# Reshaping a minibinder for a bacterial cyclic nucleotide-binding domain

The starting design was a 94-residue helical minibinder, set against a bacterial protein containing a cyclic nucleotide-binding domain.

Target sequence: MISPERLRKQPHCAGAPEELLRKVAMLADERPFRKDEGLFEEGMPATHLLFLESGEVNIVYTLGSGHKVTVDTLAAGDVMAWSALLEPHVLTASGVARTDGVCIAIQGEGLRKLCVENPAYGYVMMTQVARTLRDRLTATRIQLAAA

Starting binder: DLDRIVDENQALVDEYAEEGMERQRAAGIDENIDPVDLMDRLKRAGFGRFYARVKKDNPDLSDEQVYIVAYMLSKRYAFKLYLDVHDEIMERKQ

The binder's third helix made most of the interface. Its early turns lay against the target helix carrying A139 to A146, its middle crossed target E56 and the stretch from D72 to D78, and its end reached target R8, K9 and P11. The second helix touched the target's P11 loop, Q128 and R131, while acidic residues on the first paired with target R98.

All structures and binding effects here are computed estimates, which only experiments could confirm. Each mutant was compared with the baseline, the best design up to that point.

## E64Q/Y71R

E64Q/Y71R came out ahead in the prediction and became the baseline. Binder Y71 had hydrogen-bonded to target D72 and rested against A139, whereas arginine formed a salt bridge with that aspartate. Q64 kept target A146 and traded A145 for I142, and binder I68 lost touch with target Q143. The new charge pair is a plausible source of the gain, though neither swap was tried alone.

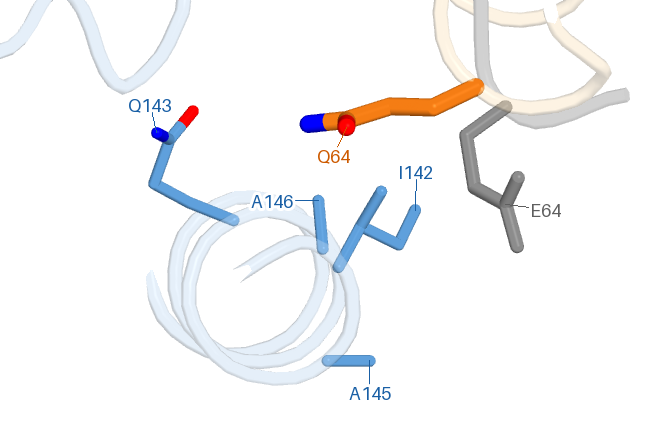
E64Q beside target I142, Q143, A145 and A146, with the old side chain gray, the new one orange and the target's residues blue. Here and below, any dashes link polar atoms that lie close in one sampled model; some don't hold up in repeat predictions, and the text doesn't count them.

## F79I/Y82E

F79I/Y82E scored far below the baseline, and the binder could no longer be placed reliably. Its F79 had sat against target P11, A76 and G77, while Y82 touched P11 and hydrogen-bonded to the K9 backbone. Aromatic rings fit well against proline, so replacing both probably dismantled an anchor.

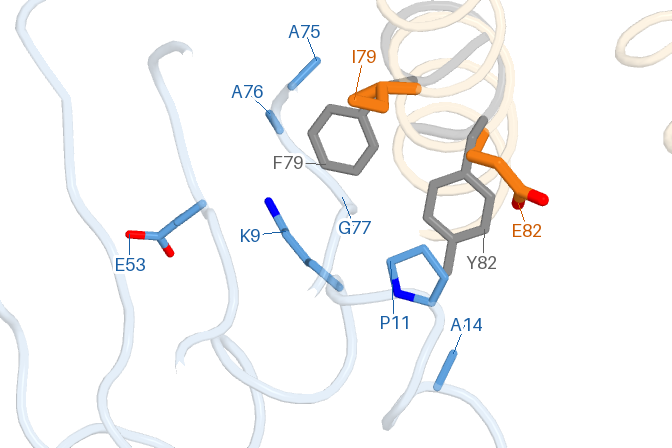
F79I/Y82E laid onto the earlier design's pose, near target K9, P11, A76 and G77.

## E8G/D84G

E8G/D84G was expected to help, and both swaps were carried forward. Neither binder position touched the target consistently, before or after. Binder I68 regained its contact with target Q143, but the contacts offer no clear explanation for the gain.

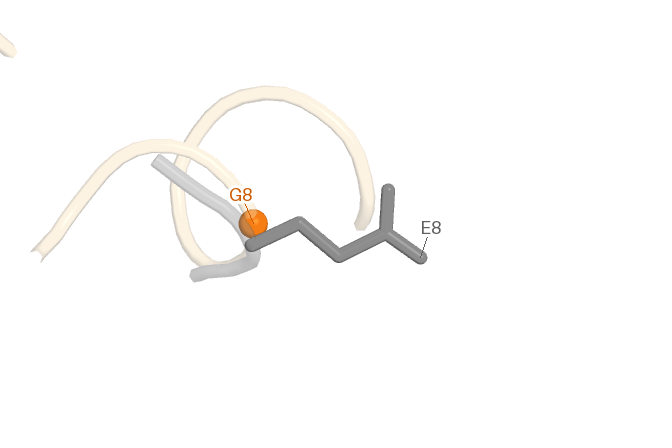
E8G, with no target residue close enough to be drawn.

## D7E

D7E scored about level with the baseline and was not kept. The longer binder side chain lost the salt bridge to target R98 and stayed near the like-charged E56, suggesting that this bridge contributed little.

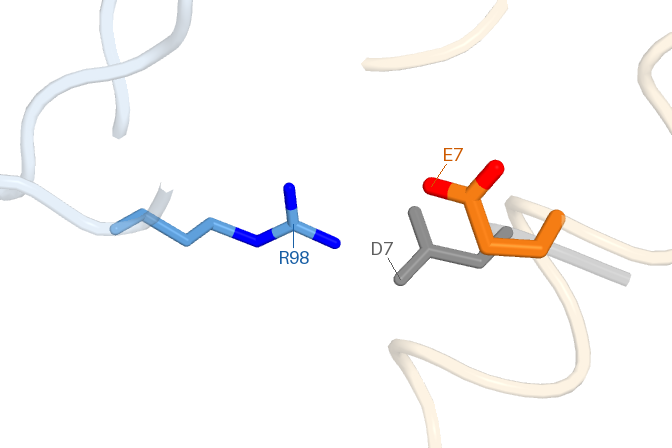
D7E near target R98.

## Q64Y/H86Y

The prediction put Q64Y/H86Y behind. Binder Y64 kept target I142 and A146 and added Q143, which binder I68 in turn lost. Y86 lay against target R8 and K9, as histidine had. The bulkier residue at 64 may simply have taken over its neighbor's contact.

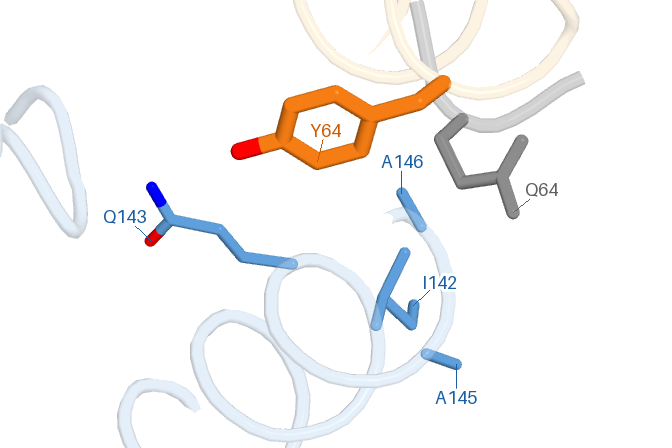
Q64Y beside target I142, Q143, A145 and A146.

## P35E/D87E

P35E/D87E was expected to hurt. Binder P35 had nestled against target P11 and A14, but glutamate held only A14, and binder V36 lost a contact it had by then with target R131. At binder position 87, a faint touch on target K9 disappeared. A looser fit at the second helix may be responsible, although the swaps cannot be separated.

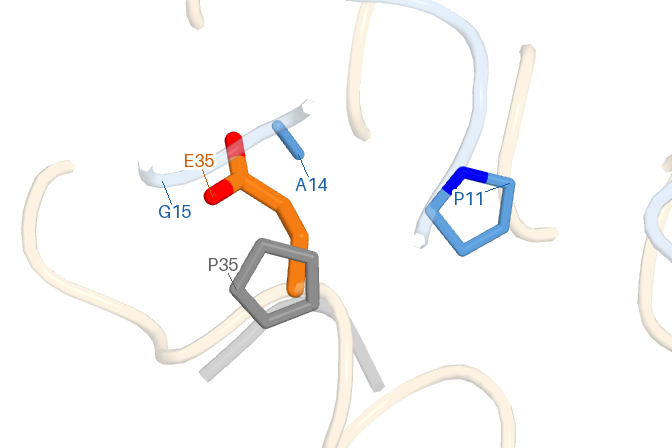
P35E near target P11, A14 and G15.

## F79L

F79L fell far behind in the prediction, with no dependable binding position. Leucine is hydrophobic too, but lacks the flat ring that had lain against target P11, A76 and G77. Together with the isoleucine mutant, this suggests that the site needs phenylalanine's shape and size as well as its nonpolar surface.

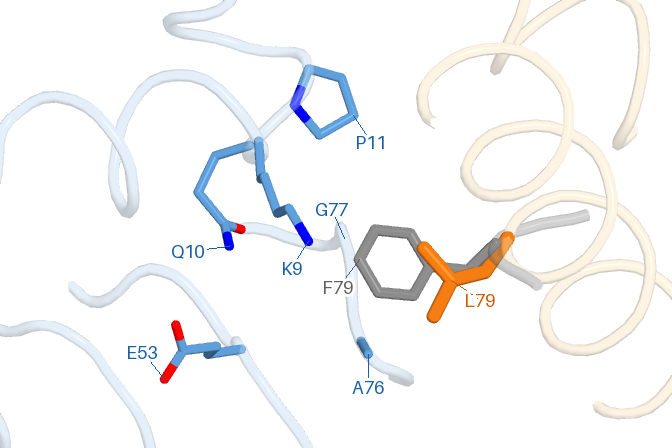
F79L among target K9, Q10, P11, A76 and G77.

## D3N/D87F

D3N/D87F scored below the baseline. Binder N3 still touched and hydrogen-bonded to target R98, but a neutral amide could not keep the aspartate's salt bridge. Binder F87 leaned on target K9, which D87 had only grazed. Both swaps removed a negative charge near a positive target residue, and either could have been costly.

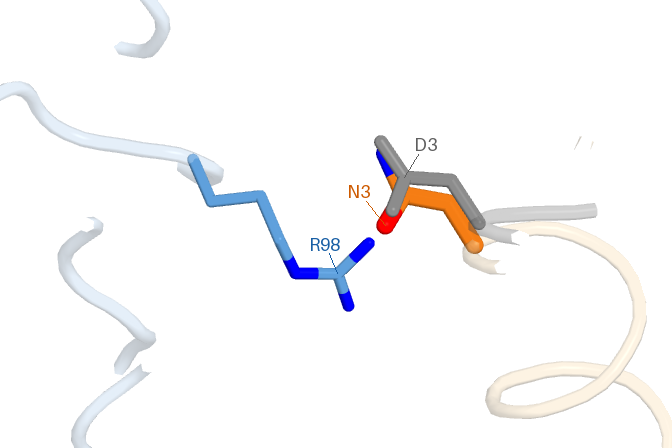
D3N next to target R98.

## D40P

D40P came out behind in the prediction. In the baseline, binder D40 formed a salt bridge with target R131, despite lying near the like-charged D135. Proline only brushed R131, and binder V36 lost its contacts with target P11 and R131. Besides removing the charge, proline probably distorted the second helix.

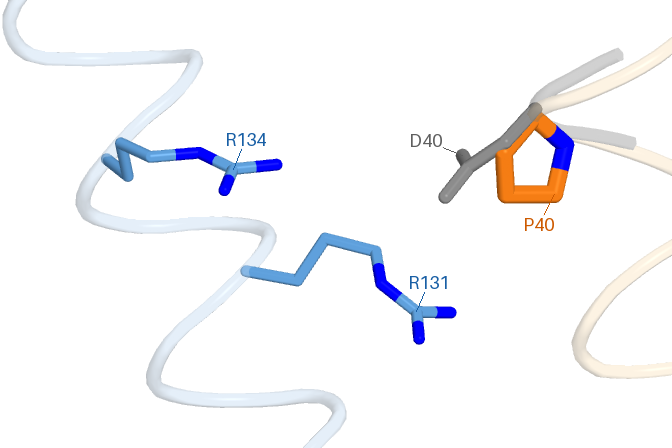
D40P near target R131 and R134.

## V36P

V36P was also expected to hurt. The binder's valine had fitted among target P11, H12, Q128 and R131. Proline kept P11 and Q128 and made a backbone hydrogen bond to R131, but no longer lay against H12 or R131. Its ring apparently filled this space less well.

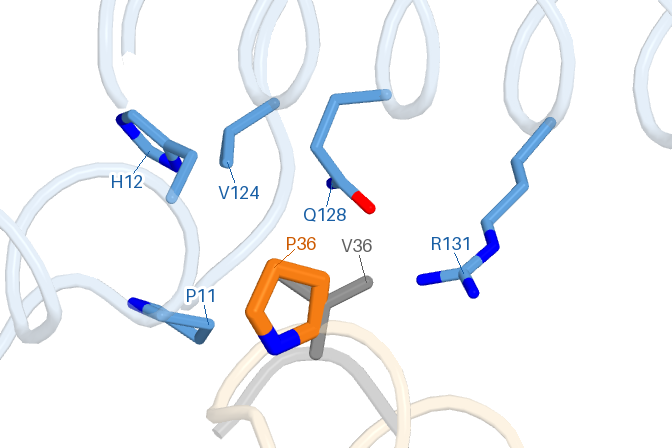
V36P among target P11, H12, Q128 and R131.

## M72E

M72E scored far below the baseline and left the binder's placement uncertain. The methionine had rested against target E56 and T73. Glutamate would put a negative charge beside E56, with the target's own D72 nearby, so repulsion is the likely cause.

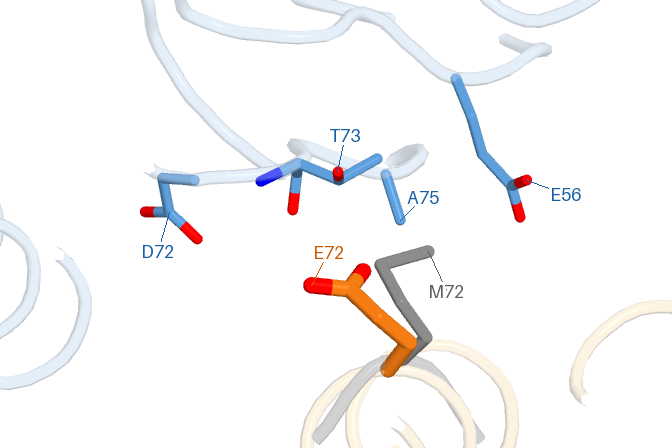
M72E laid onto the earlier design's pose, near target E56, D72, T73 and A75.

## V36I

V36I made no real difference to the prediction, so valine stayed. Isoleucine met the same target residues, P11, H12, Q128 and R131. The site seemed to have room for a slightly larger branched side chain without rewarding it.

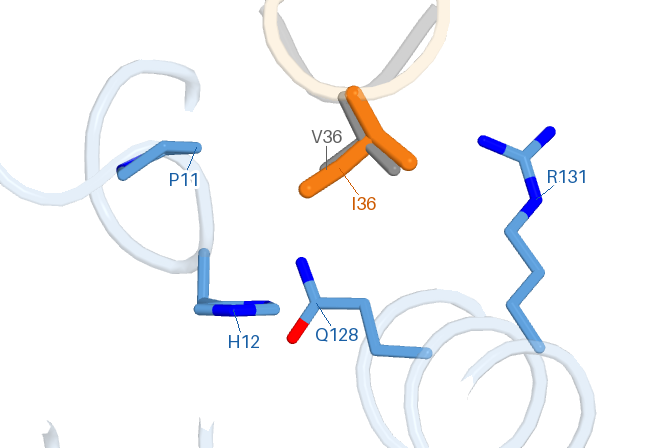
V36I among target P11, H12, Q128 and R131.

## V6Y

V6Y roughly tied with the baseline and was set aside. Tyrosine rested against target R98, which the binder's valine had scarcely reached, and binder I68 picked up target I142. The added contact brought no predicted benefit.

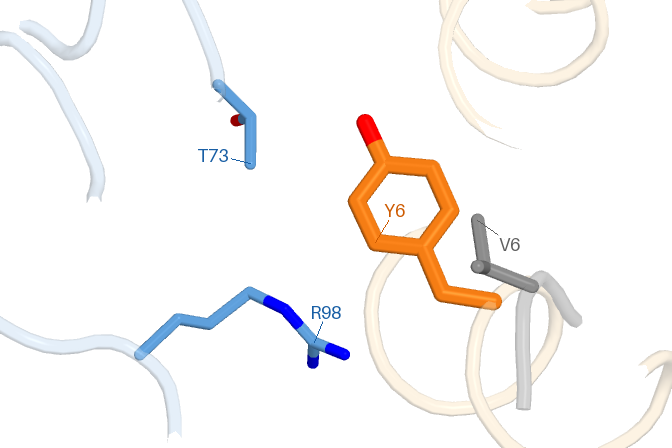
V6Y near target T73 and R98.

## Y67M

Y67M left the prediction essentially unchanged and was not adopted. Methionine covered target I142 as tyrosine had. Binder R71 gained a hydrogen bond to the target's D135 backbone, while binder Q64 lost I142. An aromatic ring appeared to be optional here.

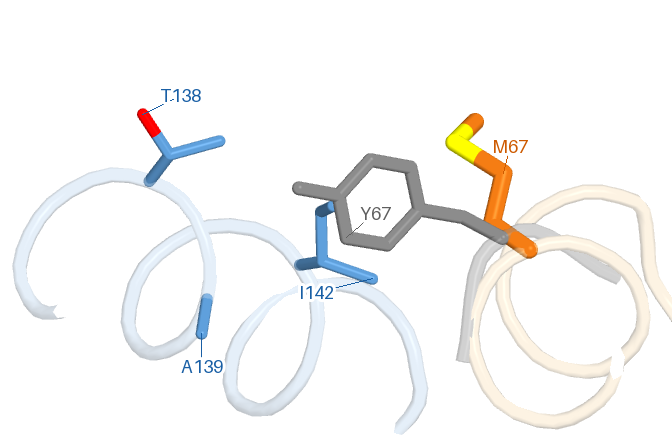
Y67M beside target T138, A139 and I142.

## M72R

M72R scored above the baseline and replaced it. Arginine preserved methionine's contact with target T73 and formed a salt bridge with E56, at the price of lying near the positive target R98. Given how glutamate had fared here, complementing the charge of E56 is the likeliest explanation.

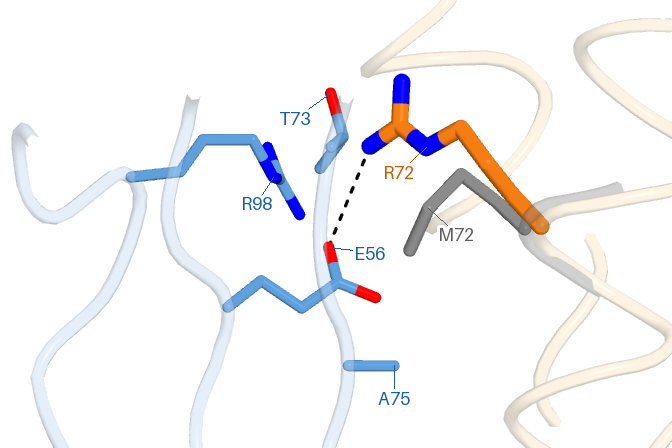
M72R among target E56, T73, A75 and R98.

## R72V

R72V came out behind the new baseline in the prediction. Valine still touched target E56 and T73 but could not form the salt bridge. Elsewhere, binder Q64 gained a hydrogen bond to target Q143 and binder D7 was no longer close to E56, yet these changes apparently did not make up for the lost charge pair.

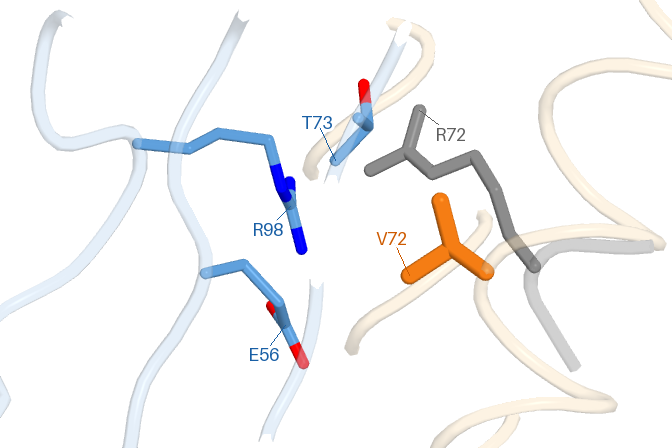
R72V near target E56, T73 and R98.

## Y67R/R72A

Y67R/R72A was expected to hurt badly. Binder A72 made no lasting contact, giving up both the salt bridge to target E56 and the fit against T73. Binder R67 only skimmed target I142, a nonpolar surface poorly suited to a charged group. Two parts of the interface lost contact at once, and the share of each is unknown.

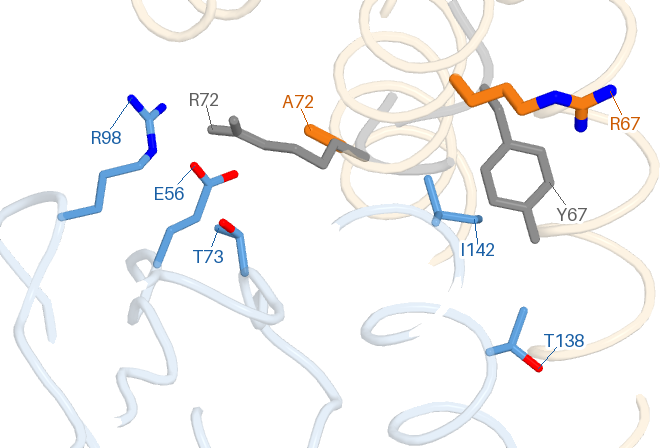
Y67R/R72A with target E56, T73, R98, T138 and I142.

## Y67F/H86Y

Y67F/H86Y scored on a par with the baseline and was not kept. Binder F67 stayed on target I142, and Y86 on target R8 and K9. Binder I68 gained target I142, while binder V36 lost target H12. That H86Y was tolerated here hints that Q64Y caused the earlier pair's decline, though neither was tested alone.

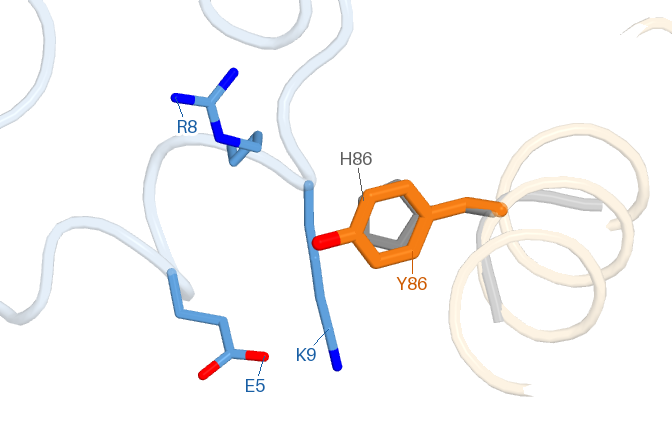
H86Y near target E5, R8 and K9.

## The resulting design

The best design carried E8G/E64Q/Y71R/M72R/D84G. It scored far above the starting design, and its interface was predicted with confidence.

Final binder: DLDRIVDGNQALVDEYAEEGMERQRAAGIDENIDPVDLMDRLKRAGFGRFYARVKKDNPDLSDQQVYIVARRLSKRYAFKLYLGVHDEIMERKQ

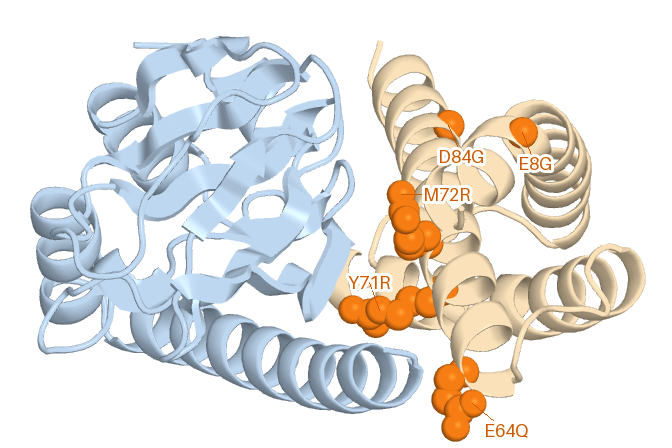
The whole final complex, with the target pale blue, the binder pale orange and the side chains that differ from the start as orange spheres.

## What this target wants

The predictions favor positive charge in the middle of the binder's third helix. Binder R71 paired with target D72, K75 with D78, and both R72 and R76 with E56. The evidence was clearest at binder position 72, where arginine beat methionine and valine, and an acid was strongly disfavored.

They also favor phenylalanine at binder position 79, against target P11, A76 and G77, where even leucine failed to hold the modelled pose. The neighboring Y82 is worth keeping, though it was only changed alongside F79. Binder position 67 accepted tyrosine, phenylalanine or methionine over target I142, which points to a sizable, mostly nonpolar side chain.

On the second helix, the predictions favor valine or isoleucine at binder position 36 and disfavor proline at 36 or 40. Binder P35 by target P11 and D3 by target R98 are best retained, with the caution that both were tested only in pairs. Extra bulk at the edges, as at binder positions 6 and 64, showed no predicted gain. Matching the target's acidic patch while preserving the fit around its P11 looked the more promising course.